# Fitting a helical minibinder to a ChrR-like cupin domain

The target, a ChrR-like cupin domain-containing protein from Pseudomonadota, poses a problem of mixed chemistry. Its strands present aromatic and aliphatic side chains, while neighbouring loops offer backbone groups that need hydrogen-bond partners. A helical binder, whose own backbone is largely satisfied internally, must rely mainly on side chains to cover the first and complement the second.

Target sequence: MTKYVMKNEREFKDDSAVGHAIPRAVLYDGMGFQTSVVRMYKGQDLGMHRHDSWVQVFVLSGRLHCSIEDRECGPGDYYCVEPGDEHREIGLEDNTDILLIKALPNIQYQVEPQPV

Starting binder, 70 residues: GLNLEGMTMPELRRLKRRLLRQKIAAQADFALLFVKKADDGSPSDRQVQAAERRARRLYDQLEAVQRAMQ

All structures here are computed, and every judgement of binding comes from a predicted score for the interface, with nothing measured.

In the starting model, the binder's first helix lies across the strands. Its I24 meets target W54 and Q56, its L32 meets target F58 and L99, and its F34 sits between the target's N-terminal segment and the strand residues L27 and Y28. The second helix reaches target T2, Y4, M31 and G32. Each variant is made from and compared with the best design so far, called the template.

## I24Y

The edit I24Y is predicted to impair binding. Tyrosine keeps the contact with target W54 and the backbone hydrogen bond to target Q56, but loses isoleucine's packing against Q56. Binder L20 also parts from W54. A long, flat ring probably fits here less well than a compact branched chain, and the starting design remains the template.

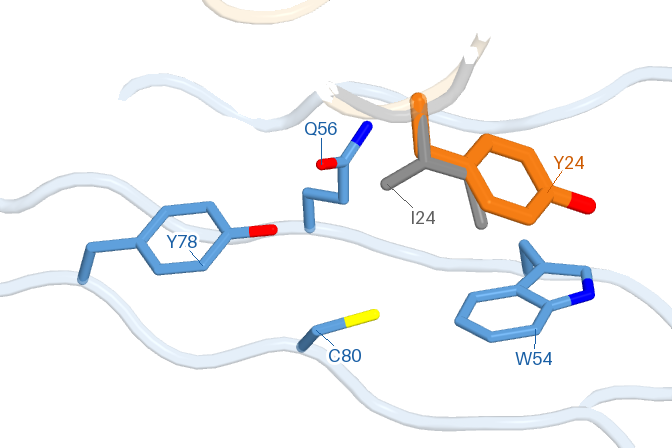
Binder edit I24Y beside target W54, Q56, Y78 and C80, with the old side chain gray, the new one orange and target residues blue. In every panel, a dashed line is a polar contact in that particular model; the description keeps to bonds found in a majority of the models.

## I24Q and Q27S

With I24Q and Q27S, the modelled interface deteriorates sharply. In the template, these first-helix residues cover target W54, Q56 and F33. The variant cannot be placed reliably, so its contacts are unknown, although both edits plausibly withdraw packing surface from an aromatic patch.

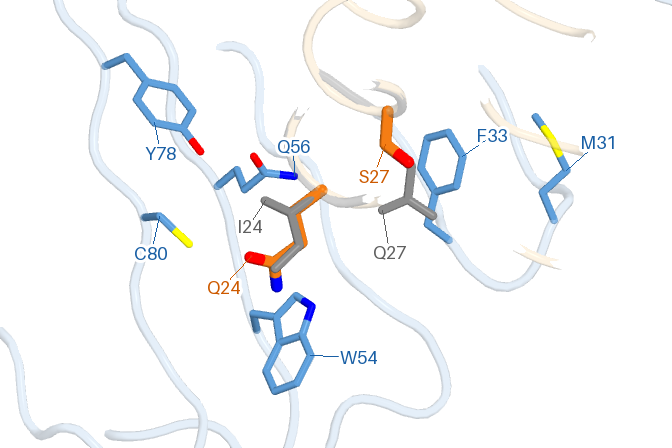
I24Q and Q27S laid onto the template's pose, near target F33, W54 and Q56.

## I24H, L32H, F34D and D39L

Combining I24H, L32H, F34D and D39L is predicted to diminish binding greatly. Three hydrophobic residues of the first helix become polar or charged, and leucine cannot reproduce the salt bridge from binder D39 to target R10. No dependable bound arrangement emerges, and any of these mismatches could contribute.

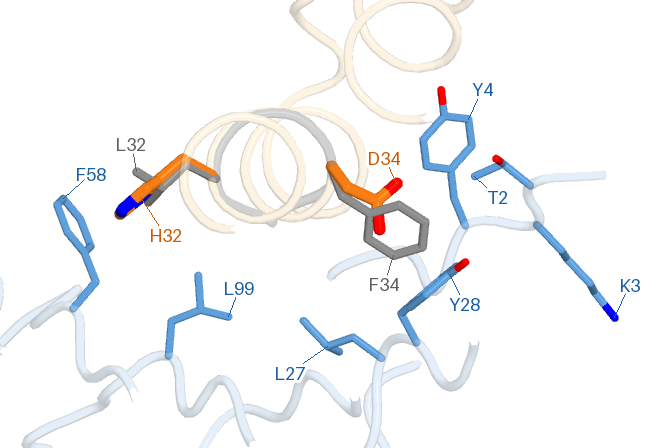
F34D and L32H superimposed on the template's pose, with target Y4, L27, Y28, F58 and L99.

## A28G and K37L

The variant carrying A28G and K37L is inferior by the score. Leucine rests against target Y4 as lysine does, and position 28 only grazes the target in either form. Elsewhere, binder V35 gains target L60, but binder L20 and F34 lose target W54 and Y28, respectively. Glycine may loosen the first helix, though its effect is not isolated.

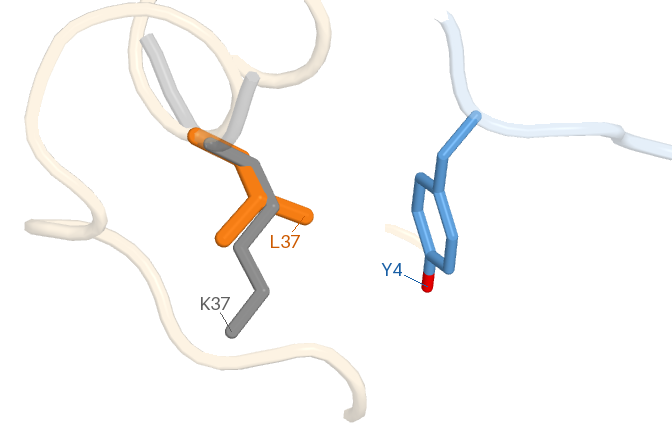
Binder edit K37L next to target Y4.

## D39E and A55R

Together, D39E and A55R are predicted to impair binding severely. The template pairs D39 with target R10 and sets A55, on the second helix, against target M31; the variant has no trustworthy placement. Glutamate preserves the charge while lengthening the side chain, whereas arginine brings bulk and charge to a nonpolar contact. Arginine is the likelier cause, but only by chemical inference.

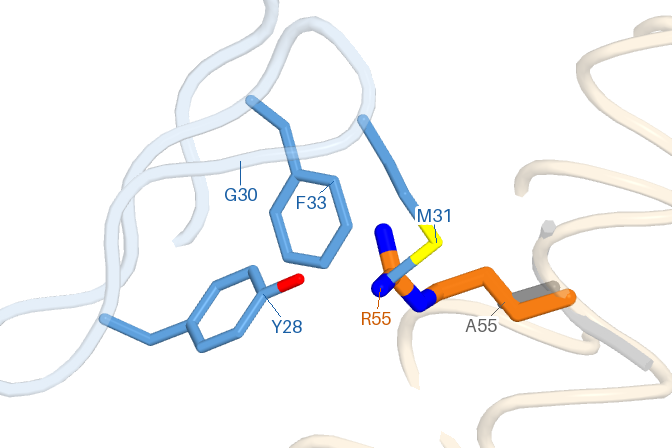
A55R overlaid on the template's pose, near target Y28, G30, M31 and F33.

## K23W and Q66N

The pair K23W and Q66N is predicted to improve binding. Binder K23, on the first helix, has no lasting partner, whereas tryptophan lies against target G32 and A103 and hydrogen-bonds to the backbone of target M31. An indole suits such a site because it combines a broad nonpolar face with an NH donor. Position 66 makes no stable contact in either model, which points to tryptophan without proving its role. Both edits enter the template.

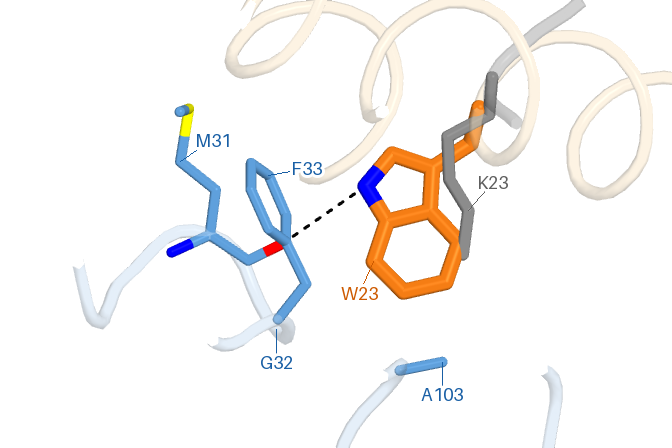
K23W among target M31, G32, F33 and A103.

## W23Y, Q27M, F30Y and Y59R

The set W23Y, Q27M, F30Y and Y59R is far inferior by the score. Binder Y23 retains the hydrogen bond to the target M31 backbone but no longer covers G32 and A103. Binder M27 loses target I101, and binder R59 merely brushes M31, while the ring at position 30 keeps its partners. Thinner packing around the target's M31 loop is a reasonable explanation, though no single edit can be blamed.

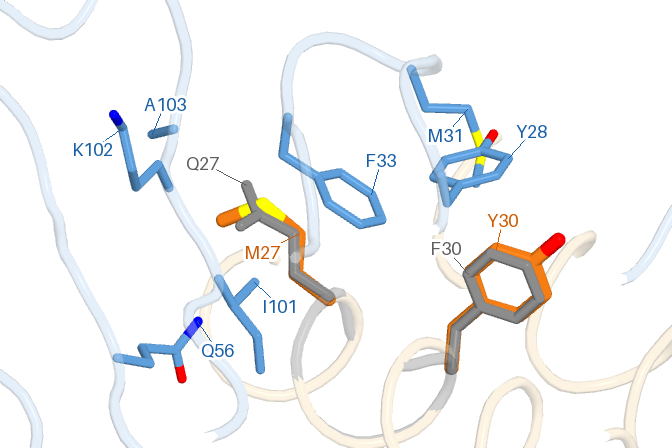
Q27M and F30Y with target Y28, M31, F33 and I101.

## W23M, Q27W, K37V and A38M

Under W23M, Q27W, K37V and A38M, the modelled interface deteriorates markedly. Binder W27 trades target I101 for A103 and Y109, binder M38 adds target V5 and L27, and binder V37 still meets target Y4. Methionine at position 23, however, gives up the indole's hydrogen bond and packing. The added contacts apparently fail to offset that loss, or bring strain of their own.

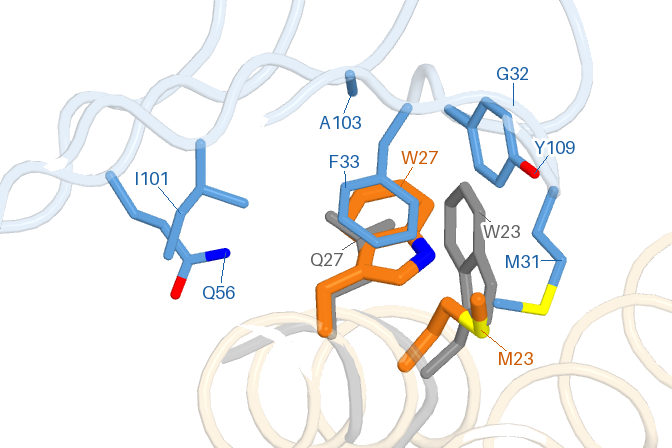
Q27W and W23M near target M31, G32, F33, A103 and Y109.

## I24F and A28I

Introducing I24F and A28I is predicted to diminish binding substantially. Like tyrosine before it, binder F24 stops packing against target Q56. Binder I28 now engages target Y78 and I101, but binder W23 loses its hydrogen bond to the target backbone. Two enlarged side chains a helical turn apart may shift how the helix sits on the strands.

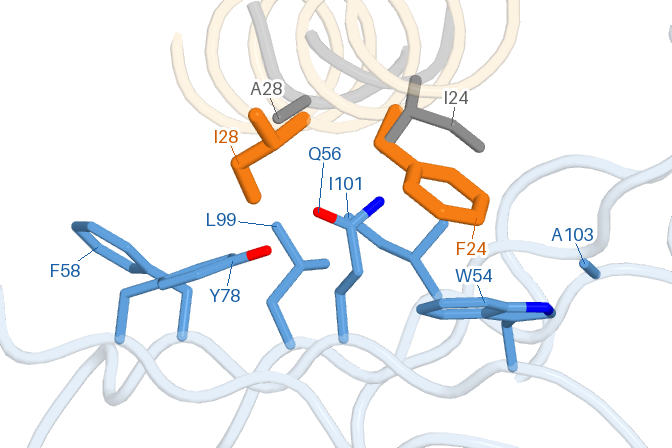
I24F and A28I facing target W54, Q56, Y78 and I101.

## L32I

The single edit L32I is predicted to boost binding. Both isomers contact target F58, so the visible differences lie further along the helix: binder V35 gains target L60 and binder D39 gains target K7, while binder F34 loses target K3. Branching nearer the backbone may adjust the local fit, although the contacts do not establish a cause. I32 is carried forward.

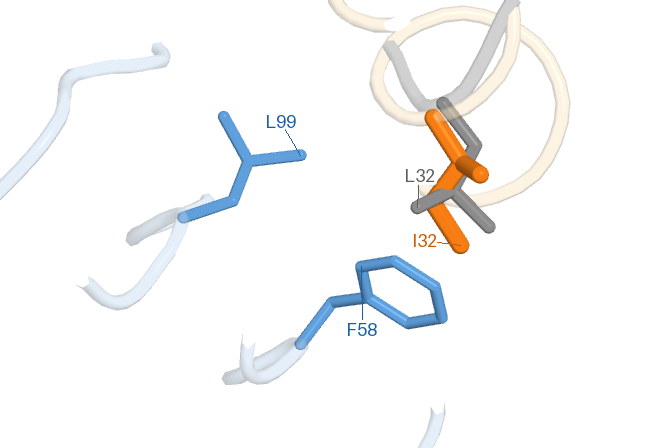
L32I beside target F58 and L99.

## V35A and R56I

With V35A and R56I, the design is inferior by the score. Binder V35 spans target L27, L60 and L99, of which alanine reaches only L99. Position 56 stays against target M31 with either side chain. Underfilling the leucine cluster is the more evident explanation, and nearby binder A38 and D39 also lose contact with target Y4 and K7, respectively.

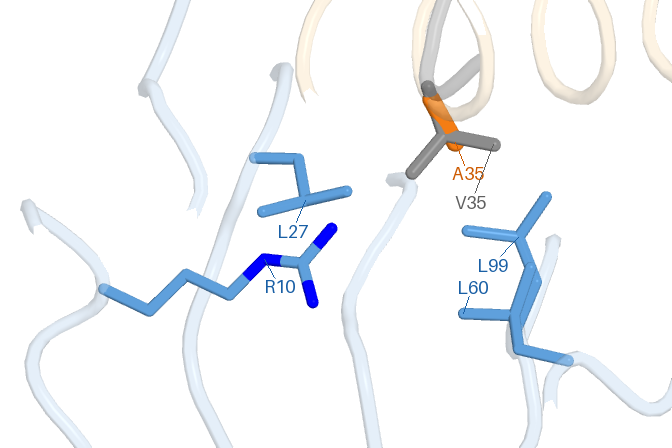
V35A with target R10, L27, L60 and L99.

## Y59F

Y59F leaves predicted binding essentially unchanged. Phenylalanine preserves the second helix's packing against target M31, G32 and Y109. The hydroxyl's hydrogen bond to Y109 disappears, but binder E63 forms one instead, and binder R13 gains a salt bridge to target E112. The ring thus seems more important than its hydroxyl. The template keeps Y59.

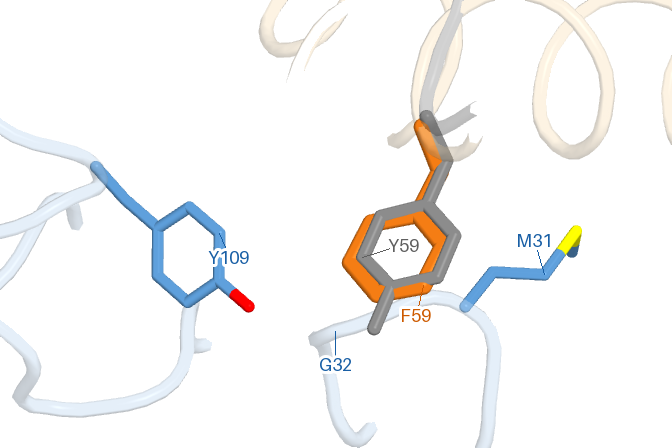
Y59F against target M31, G32 and Y109.

## F34Y, Q49R, A55V and N66Q

With F34Y, Q49R, A55V and N66Q, the modelled interface improves. Binder Y34 keeps the aromatic packing and adds hydrogen bonds to the backbone of target K3 and V5. Position 49, previously unengaged, now lays an arginine along target M1 and Y4 and bonds to the backbone of T2. Binder V55 reaches target F33 as well as M31. The restored binder Q66 bonds to the backbone of both target N106 and Q108, where the shorter asparagine reaches only Q108.

Supplying partners to exposed loop backbone is a plausible common theme, but the credit belongs to the group. All four edits join the template.

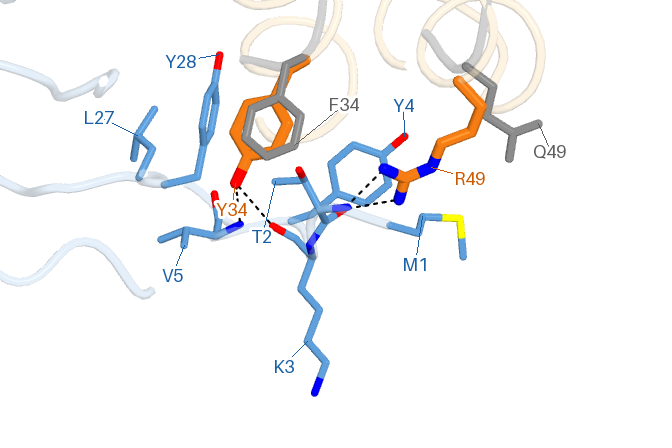
F34Y and Q49R alongside target M1, T2, K3, Y4 and V5.

## W23M and Y59Q

The combination of W23M and Y59Q is predicted to impair binding heavily. In the template, both aromatic side chains contact target G32 and I107, and each makes a hydrogen bond to a target loop. Binder M23 holds no persistent contact, and binder Q59 retains only target M31. The two rings appear to bridge these loops in a way that the flexible replacements cannot.

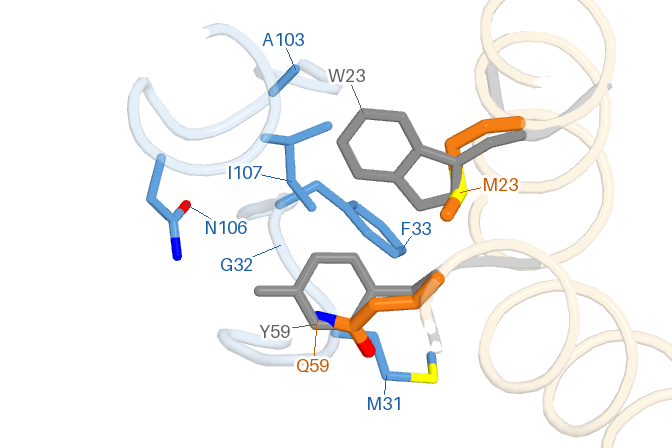
Y59Q and W23M near target M31, G32, A103, N106 and I107.

## E63W

E63W is predicted to diminish binding. Glutamate at this second-helix position only skims target I107, whereas tryptophan lies against target Q110, V111 and E112. Meanwhile, binder K16, L20 and W23 lose their respective contacts with target Q108, Y109 and I107. The indole may draw the target's C-terminal segment out of a more favourable arrangement.

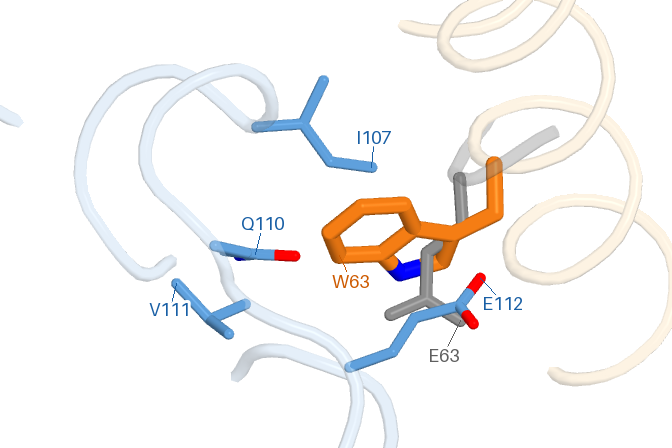
E63W with target I107, Q110, V111 and E112.

## L20Y and Q66H

After L20Y and Q66H, the modelled interface deteriorates. Binder Y20 adds target W54 while keeping Y109, but binder H66 holds only target Q108, giving up N106 and I107. The hydrogen bond from binder Q27 to target Q56 also disappears, as does packing between binder Y34 and target Y28. These losses may outweigh the new aromatic contact.

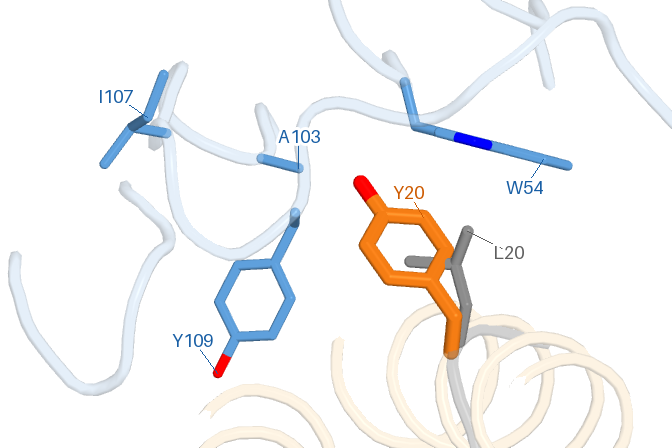
L20Y among target W54, A103, I107 and Y109.

## Q27F

The Q27F variant is inferior by the score. Phenylalanine keeps target F33 and I101 and adds Y28 and M31, but cannot make glutamine's hydrogen bond to target Q56. Binder V55 also loses target F33, and binder K16 and Y59 lose hydrogen bonds to target Q108 and N106. Despite the hydrophobic surroundings, a ring here seems to disturb its neighbours while removing a useful polar group. The template is retained.

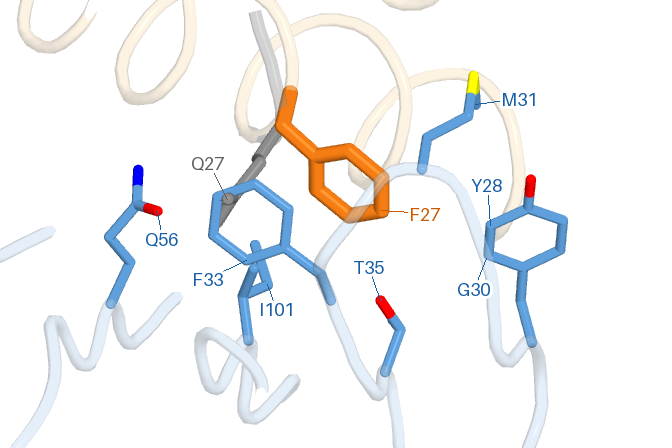
Q27F surrounded by target Y28, M31, F33, Q56 and I101.

## The design with K23W, L32I, F34Y, Q49R and A55V

The best design overall carries these five edits, with position 66 back at its original glutamine. It is far superior to the starting design by the score, and its interface is predicted with confidence.

Final sequence: GLNLEGMTMPELRRLKRRLLRQWIAAQADFAILYVKKADDGSPSDRQVRAAERRVRRLYDQLEAVQRAMQ

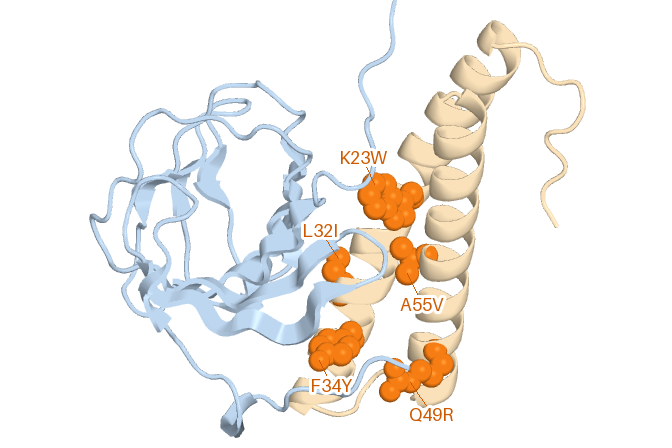
The whole final complex, with the target pale blue, the binder pale orange and side chains that differ from the start as orange spheres.

## What this target asks of a binder

Across the target's strands, the predictions favour compact hydrophobic side chains on the first helix: binder I24 against target W54 and Q56, binder I32 against target F58, and binder V35 against target L60 and L99. No replacement tried improves on alanine at binder position 28 or on glutamine at 27, which both packs and hydrogen-bonds.

At the loops, they favour side chains that combine packing with polar contacts. Binder W23 and an aromatic ring at 59, either tyrosine or phenylalanine, cover target M31 and G32. Binder Y34 and R49 engage the target's N-terminal backbone, binder V55 meets target M31 and F33, and binder Q66 reaches the backbone of target N106 and Q108, although these four are supported mainly as a set. Binder D39 retains its salt bridge to target R10.

The predictions disfavour aromatic rings at binder positions 24 and 27 and tryptophan at 63. On the less direct evidence of combined edits, they also disfavour replacing W23, removing the ring at 59, shrinking V35, or putting strongly polar or charged groups at 24, 32, 34 or 55. Several larger side chains touch more of the target in variants whose predicted binding falls, so any new contact must be weighed against those it displaces.